The target is an anti-sigma factor antagonist from Acidobacteriota.

Target sequence: MRARAMQASVRQSGNATIVDVVGDIDLENSPRLRKTLLEALRQAPRVIVNLQQVGYIDSSGIASLVEGLKESQTRKTRFILFGLSKAAREVFRLTRLIHVFEVYETEEQALAA

Starting binder sequence: MIFRLFKDSDRKEIVLYLAYYIYRYLLRKNKDKNSKEVKRFYKAYMRLYKKYGDDFKKFMKRFAA

Predicted starting complex, target first:
Amino acid sequence: MRARAMQASVRQSGNATIVDVVGDIDLENSPRLRKTLLEALRQAPRVIVNLQQVGYIDSSGIASLVEGLKESQTRKTRFILFGLSKAAREVFRLTRLIHVFEVYETEEQALAA
Amino acid sequence: MIFRLFKDSDRKEIVLYLAYYIYRYLLRKNKDKNSKEVKRFYKAYMRLYKKYGDDFKKFMKRFAA
């Protein structure tokens, strides 16, 4: 059984909105992730994306994150990622995006940023 | 840097460029093309290429300069 379902749920922690992503991010579901991220960025000065439960992310998923980053720069909000898997981190290195995003290991680190 | 190229790009352009960049890198590195991860990225790239192939070639000429 292929794990195609992705869930992106939203919660608040102080002045931050945290988006918890569960599952693989691919061409079929990355537009839904994009919508969730952009909506969160409209509503909070800090948006933190929890990727701890994301094992796979391809170019379409990364594009959704890039669009979130672009929106955050327009709105002057913070857009922070945490919990990249080893595989996802390698993709970020290959695309030369690892240094473009604020990336942390844990939620505590992201919140303290 | 790559993020500046995306400043005025729409989603399709971003997805196509990143897919090309990952594919080009994997071909040049040839680390473990039989690995499950490498095969999954190749499959995703080919799906995009089948969908946007002619547009992708024209699009990439604009970034090759």

All structures and effects on binding described here are computed predictions, not measured results.

## Variant 1: F59I

Problem: Does F59I, in the binder's third helix, leave binding better or worse than in the starting design?

Solution: Better, by prediction. Neither phenylalanine nor isoleucine makes steady contact with the target here, so contacts do not explain the gain. The smaller side chain may suit the binder's own packing. This variant becomes the current lead.

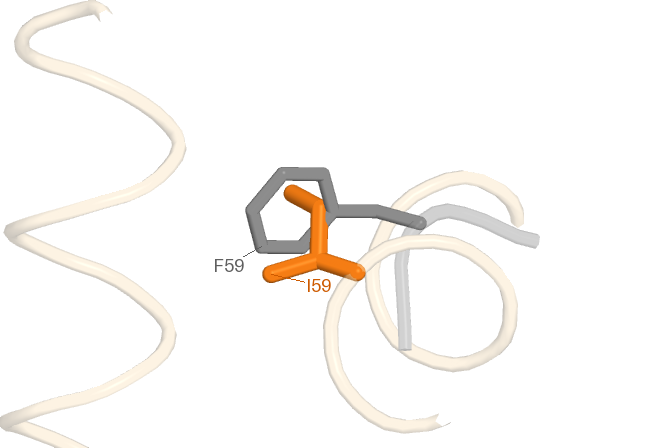
Close-up of F59I, with the old side chain gray and the new one orange; target residues, blue in the close-ups, are too distant to be drawn here. The close-ups each come from a single predicted structure, whose polar contacts are dashed; a bond that most other predictions lack is treated as absent in the text.

## Variant 2: V15I and E37N

Problem: What do V15I in the second helix and E37N in the third do to binding?

Solution: They strengthen predicted binding. Binder I15 keeps valine's backbone hydrogen bond to target S59 and its packing on S60, and with one more carbon it also reaches A63. Binder E37 has no lasting contact, whereas N37 hydrogen-bonds to the backbone of target G55 and rests against Y56. Either swap could be responsible, and both carry forward.

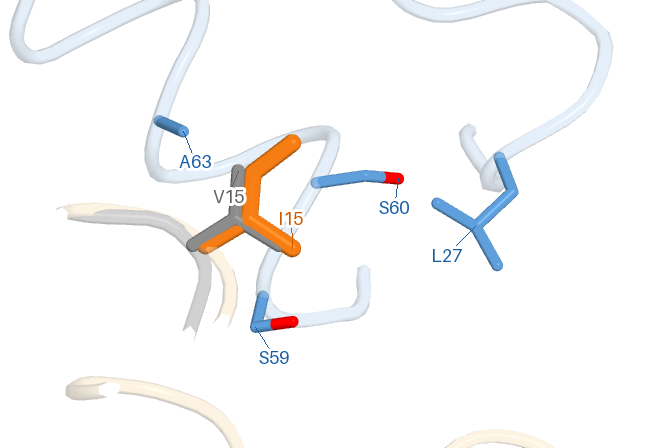
V15I beside target L27, S59, S60 and A63.

## Variant 3: R11F and A64F

Problem: Briefly, how do R11F in the second helix and A64F in the third affect binding?

Solution: They are predicted to improve it. Binder R11 hydrogen-bonds to target S30, S60 and S64 and forms a salt bridge with E67, but it also sits near the positive R34. F11 trades those polar links for broad packing on target S30, P31, R34, A63, S64 and E67. A neutral ring plausibly covers this patch without the charge repulsion.

Binder position 64 stays off the target, while binder K31 gains a salt bridge to target E90. The swaps cannot be judged separately, and both join the current lead.

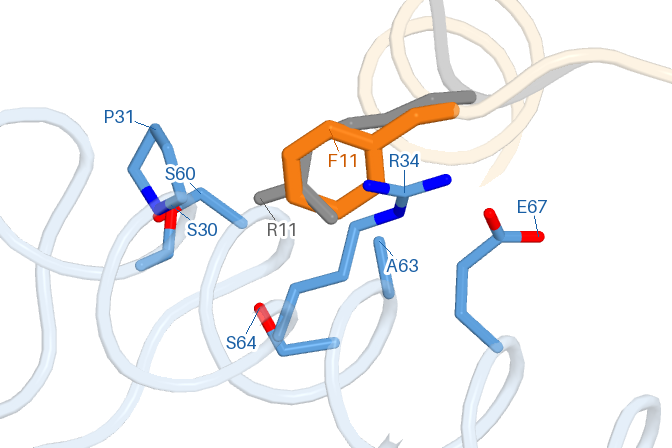
R11F among target S30, P31, R34, A63, S64 and E67.

## Variant 4: F11Y and F41Y

Problem: Do F11Y and F41Y, which add a hydroxyl to one ring each in the second and third helices, help or harm binding?

Solution: Neither, really, as modelled. Binder Y11 keeps most of the ring's packing and hydrogen-bonds to target S30 and S64. Binder F41 touches only target D58, while Y41 adds Y56, V91 and a hydrogen bond to the I57 backbone. The salt bridge to target E90 is lost. New hydrogen bonds may only repay the cost of taking the hydroxyls out of water. The current lead stands.

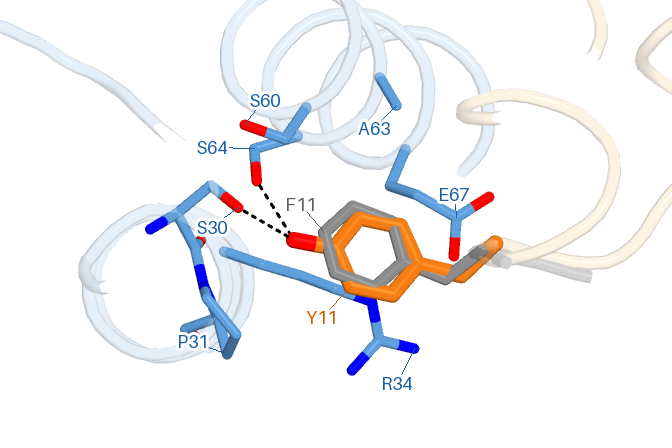
F11Y with target S30, R34, S64 and E67.

## Variant 5: F3I

Problem: Does F3I, in the first helix, bind better or worse than the current lead?

Solution: Far worse, in the prediction. Binder F3 lies against target V66, L69, K70, Q73 and V100, a largely hydrophobic surface. With I3, the binder can no longer be placed reliably on the target. Isoleucine is also hydrophobic, so the ring's size and flat shape probably matter. F3 stays.

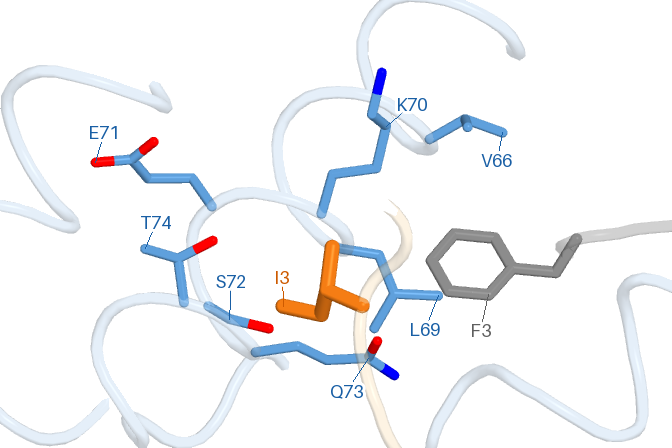
F3I laid onto the earlier design's pose, near target V66, L69, K70 and Q73.

## Variant 6: L18F and R40Q

Problem: What happens to binding with L18F in the second helix and R40Q in the third?

Solution: Predicted binding weakens sharply, and no trustworthy bound arrangement emerges. In the current lead, binder L18 fits against target S59, I62 and T95, and binder R40 packs on target Y56 and forms salt bridges with D24 and D26. Phenylalanine may crowd the first site, and neutral glutamine cannot make salt bridges at the second. Either could be the cause, and neither is kept.

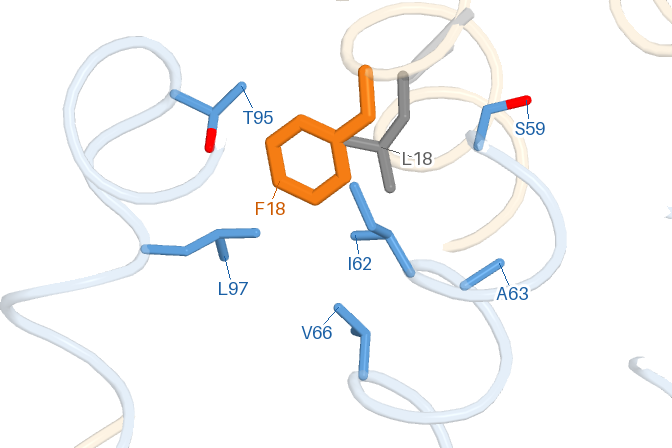
L18F amid target S59, I62, T95 and L97.

## Variant 7: F11H and F41L

Problem: In short, what is the effect of F11H and F41L on binding?

Solution: No notable effect is predicted. Binder H11 covers less of the target than phenylalanine, packing on R34, A63 and E67, but it hydrogen-bonds to R34 and E67. Binder L41 keeps target D58 and adds Y56. Smaller contacts come and go elsewhere. This suggests that another ring can serve at position 11 and another bulky hydrophobic group at 41. The current lead is unchanged.

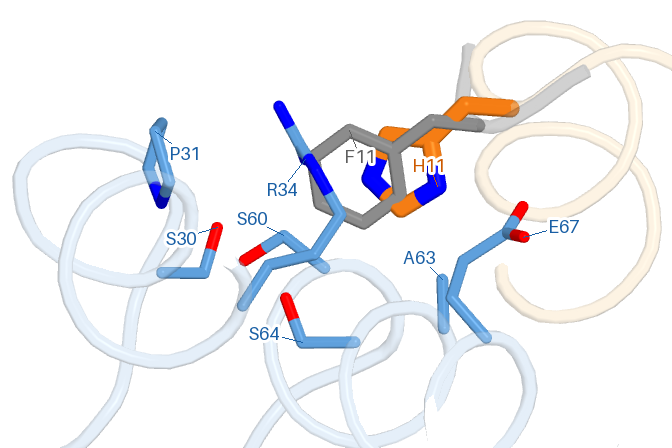
F11H near target R34, A63 and E67.

## Variant 8: I15E and L48A

Problem: Do I15E in the second helix and L48A in the third help or harm binding?

Solution: They harm it, according to the prediction. Binder E15 packs on target S59 and S60, but it loses isoleucine's backbone hydrogen bond to S59 and brings in a charge with no salt-bridge partner. Binder L48 touches target L27, which the short A48 no longer reaches. Binder F11 also slips off target S30 and P31. Both swaps remove hydrophobic surface, a likely cost, and both are dropped.

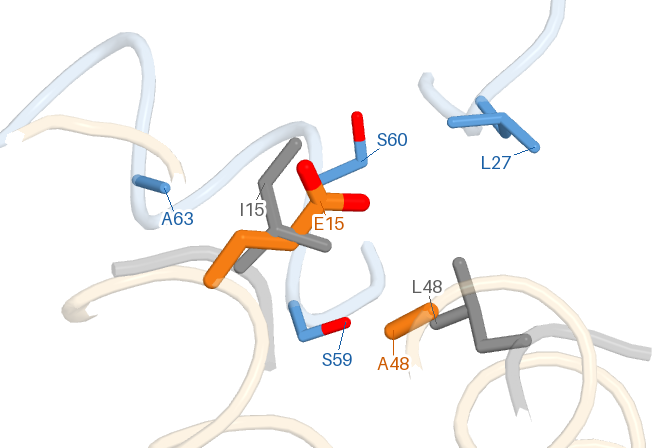
I15E and L48A with target L27, S59, S60 and A63.

## Variant 9: A19M and R40P

Problem: Is binding better or worse with A19M in the second helix and R40P in the third?

Solution: Much worse, as computed. Binder A19 only grazes target S59, and M19 packs against it. P40, however, loses all of arginine's contacts with target D24, D26 and Y56, and proline tends to disrupt a helix. Binder Y21 also lets go of target L94. Proline is the likelier cause, though the pairing leaves that unproven. Neither swap is kept.

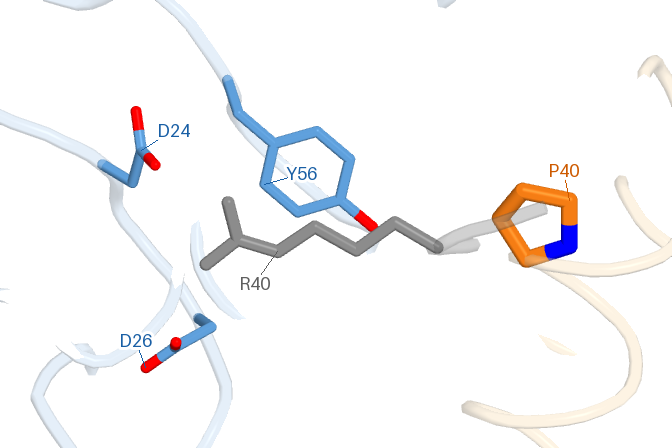
R40P beside target D24, D26 and Y56.

## Variant 10: F41N

Problem: What does F41N alone do to binding?

Solution: It weakens predicted binding. Binder F41 packs on target D58, whereas N41 touches Y56 instead, and the salt bridge from binder K31 to target E90 disappears. Since tyrosine and leucine are tolerated here in paired variants, the position seems to need bulk and hydrophobic surface, which asparagine lacks. F41 remains.

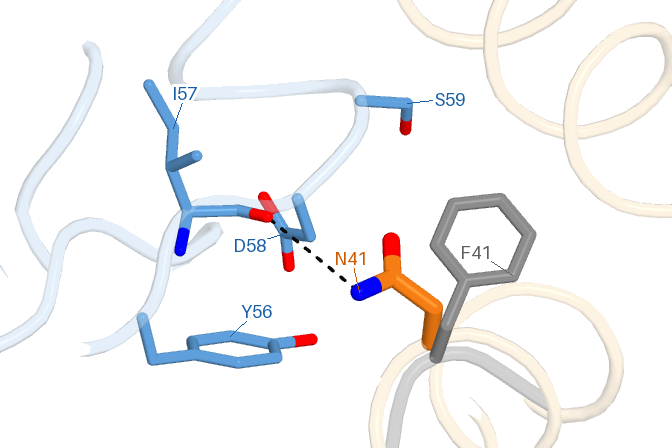
F41N next to target Y56, I57, D58 and S59.

## Variant 11: F6L and S9L

Problem: Briefly, how does binding respond to F6L in the first helix and S9L in the loop after it?

Solution: It improves in the prediction. Binder L6 still packs on target V66 but loses the backbone hydrogen bond to K70. Binder L9 keeps serine's backbone bond to K70.

The gains appear elsewhere: binder L18 reaches target L97, and binder I22 gains target L94 while losing V91. The leucines may let the second helix settle more favorably, though the contacts do not show which swap matters. Both enter the current lead.

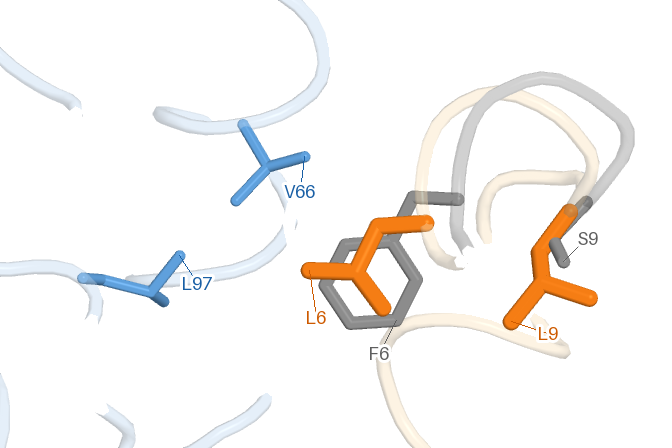
F6L and S9L with target V66 and L97.

## Variant 12: I14S and F41N

Problem: Does I14S in the second helix, together with F41N, help or harm binding?

Solution: The pair is predicted to harm it greatly. Binder I14 packs on target A63, which S14 hardly reaches, and N41 again trades target D58 for Y56. Binder L18 loses target T95 and L97, and binder Y21 loses its hydrogen bond to the backbone of target L94. Two small polar side chains probably support the interface less well than the hydrophobic ones they replace. Both are discarded.

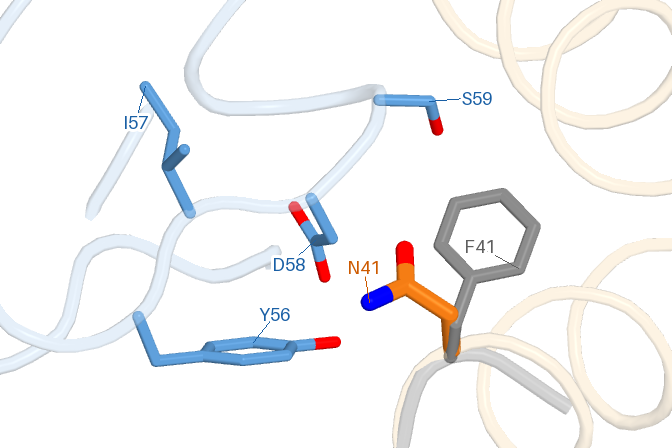
F41N in this variant, with target Y56, I57, D58 and S59.

## Variant 13: S35N and F41N

Problem: Does S35N, in the loop before the third helix, combined with F41N, leave binding better or worse?

Solution: Far worse, by prediction. Neither residue at binder position 35 holds a contact with the target. N41 shifts from target D58 to Y56, and binder L18 and Y21 suffer the same losses as in variant 12. Contacts at position 35 cannot explain so large a drop, although a change in loop shape might contribute. The current lead stays.

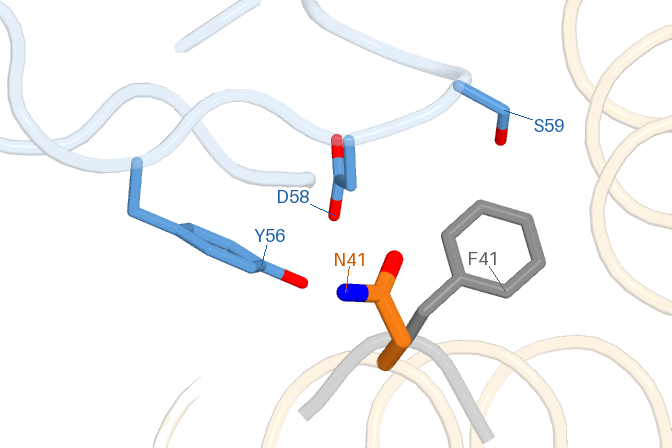
F41N beside target Y56, D58 and S59.

## Variant 14: F11M and F41S

Problem: What do F11M and F41S do to binding?

Solution: They weaken predicted binding severely, leaving the binder's placement uncertain. Flexible methionine replaces the ring that covers the target's patch around R34, A63 and E67, and small, polar serine replaces the ring on target D58. Both losses are plausible causes, but their shares are unknown. Neither swap carries forward.

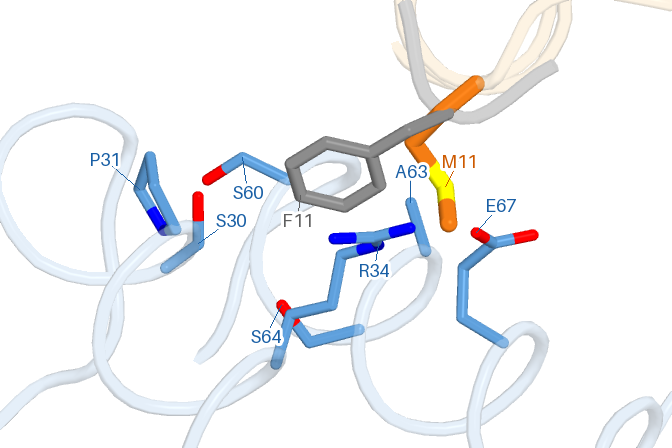
F11M laid onto the earlier design's pose, near target R34, A63, S64 and E67.

## Variant 15: M1S and F41N

Problem: In short, how does M1S at the binder's N-terminus, paired with F41N, affect binding?

Solution: It is expected to impair it. Binder position 1 has no stable target contact before or after. N41 moves from target D58 to Y56, and binder L18 again loses target T95 and L97. The drop resembles that of F41N alone, so M1S may matter little. Both are set aside.

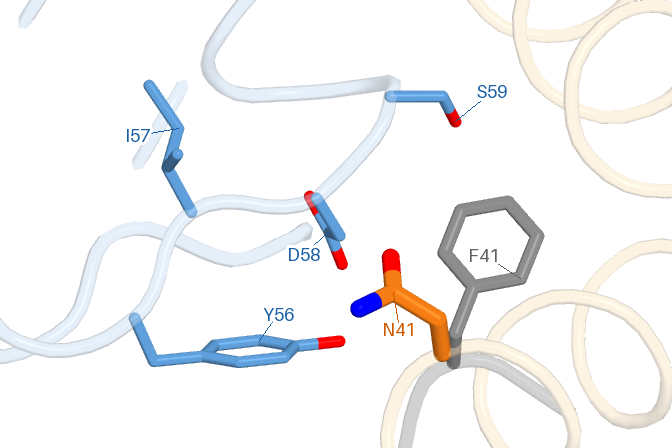
F41N near target Y56, I57, D58 and S59.

## Variant 16: I2V and F41N

Problem: Does I2V in the first helix, with F41N, help or harm binding?

Solution: The pair harms predicted binding. Binder I2 packs on target R96 and L97, while the shorter V2 touches T95 instead. N41 once more leaves target D58 for Y56, and binder L18 and I22 lose contacts with target L94, T95 and L97 between them. F41N may be enough to account for this, so valine's own effect is unclear. Neither is kept.

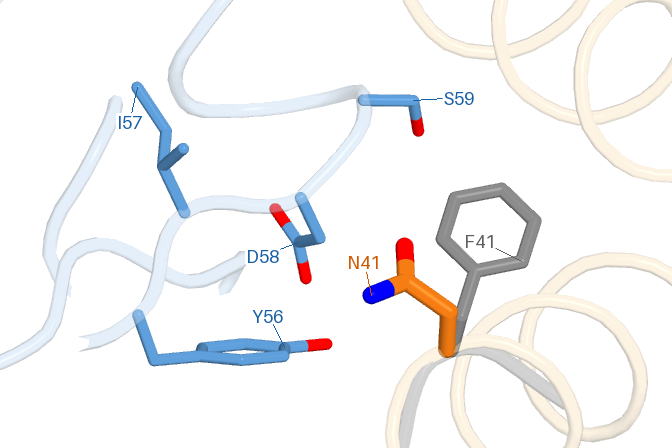
F41N with neighboring target Y56, I57, D58 and S59.

## What the target wants

The best design is variant 11, which carries F6L, S9L, R11F, V15I, E37N, F59I and A64F. It has a confidently modelled interface and is predicted to bind far better than the starting design.

Final binder sequence: MIFRLLKDLDFKEIILYLAYYIYRYLLRKNKDKNSKNVKRFYKAYMRLYKKYGDDFKKIMKRFFA

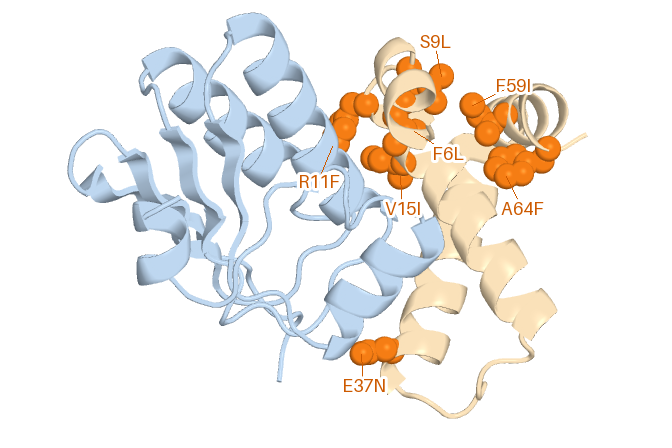
The whole final complex, with the target pale blue, the binder pale orange and the side chains that differ from the start as orange spheres.

The predictions favor a mostly hydrophobic binding face. In the first helix, they favor phenylalanine at binder position 3, against target V66, L69, K70 and V100. In the second, they favor a neutral ring at 11 near target R34 and E67, isoleucines at 14 and 15 by target A63, and leucine at 18 against target I62, T95 and L97. Binder Y21, I22 and Y25 cover target L94, though no variant tests them.

In the third helix, the predictions favor arginine at binder position 40, facing target D24 and D26, a bulky, largely hydrophobic side chain at 41 over target D58, and leucine at 48 on target L27.

The clearest things to avoid are isoleucine at binder position 3 and asparagine at 41, each tested alone. Paired swaps also argue, less firmly, against serine at 14, glutamate at 15, extra bulk at 18 and losing the arginine at 40.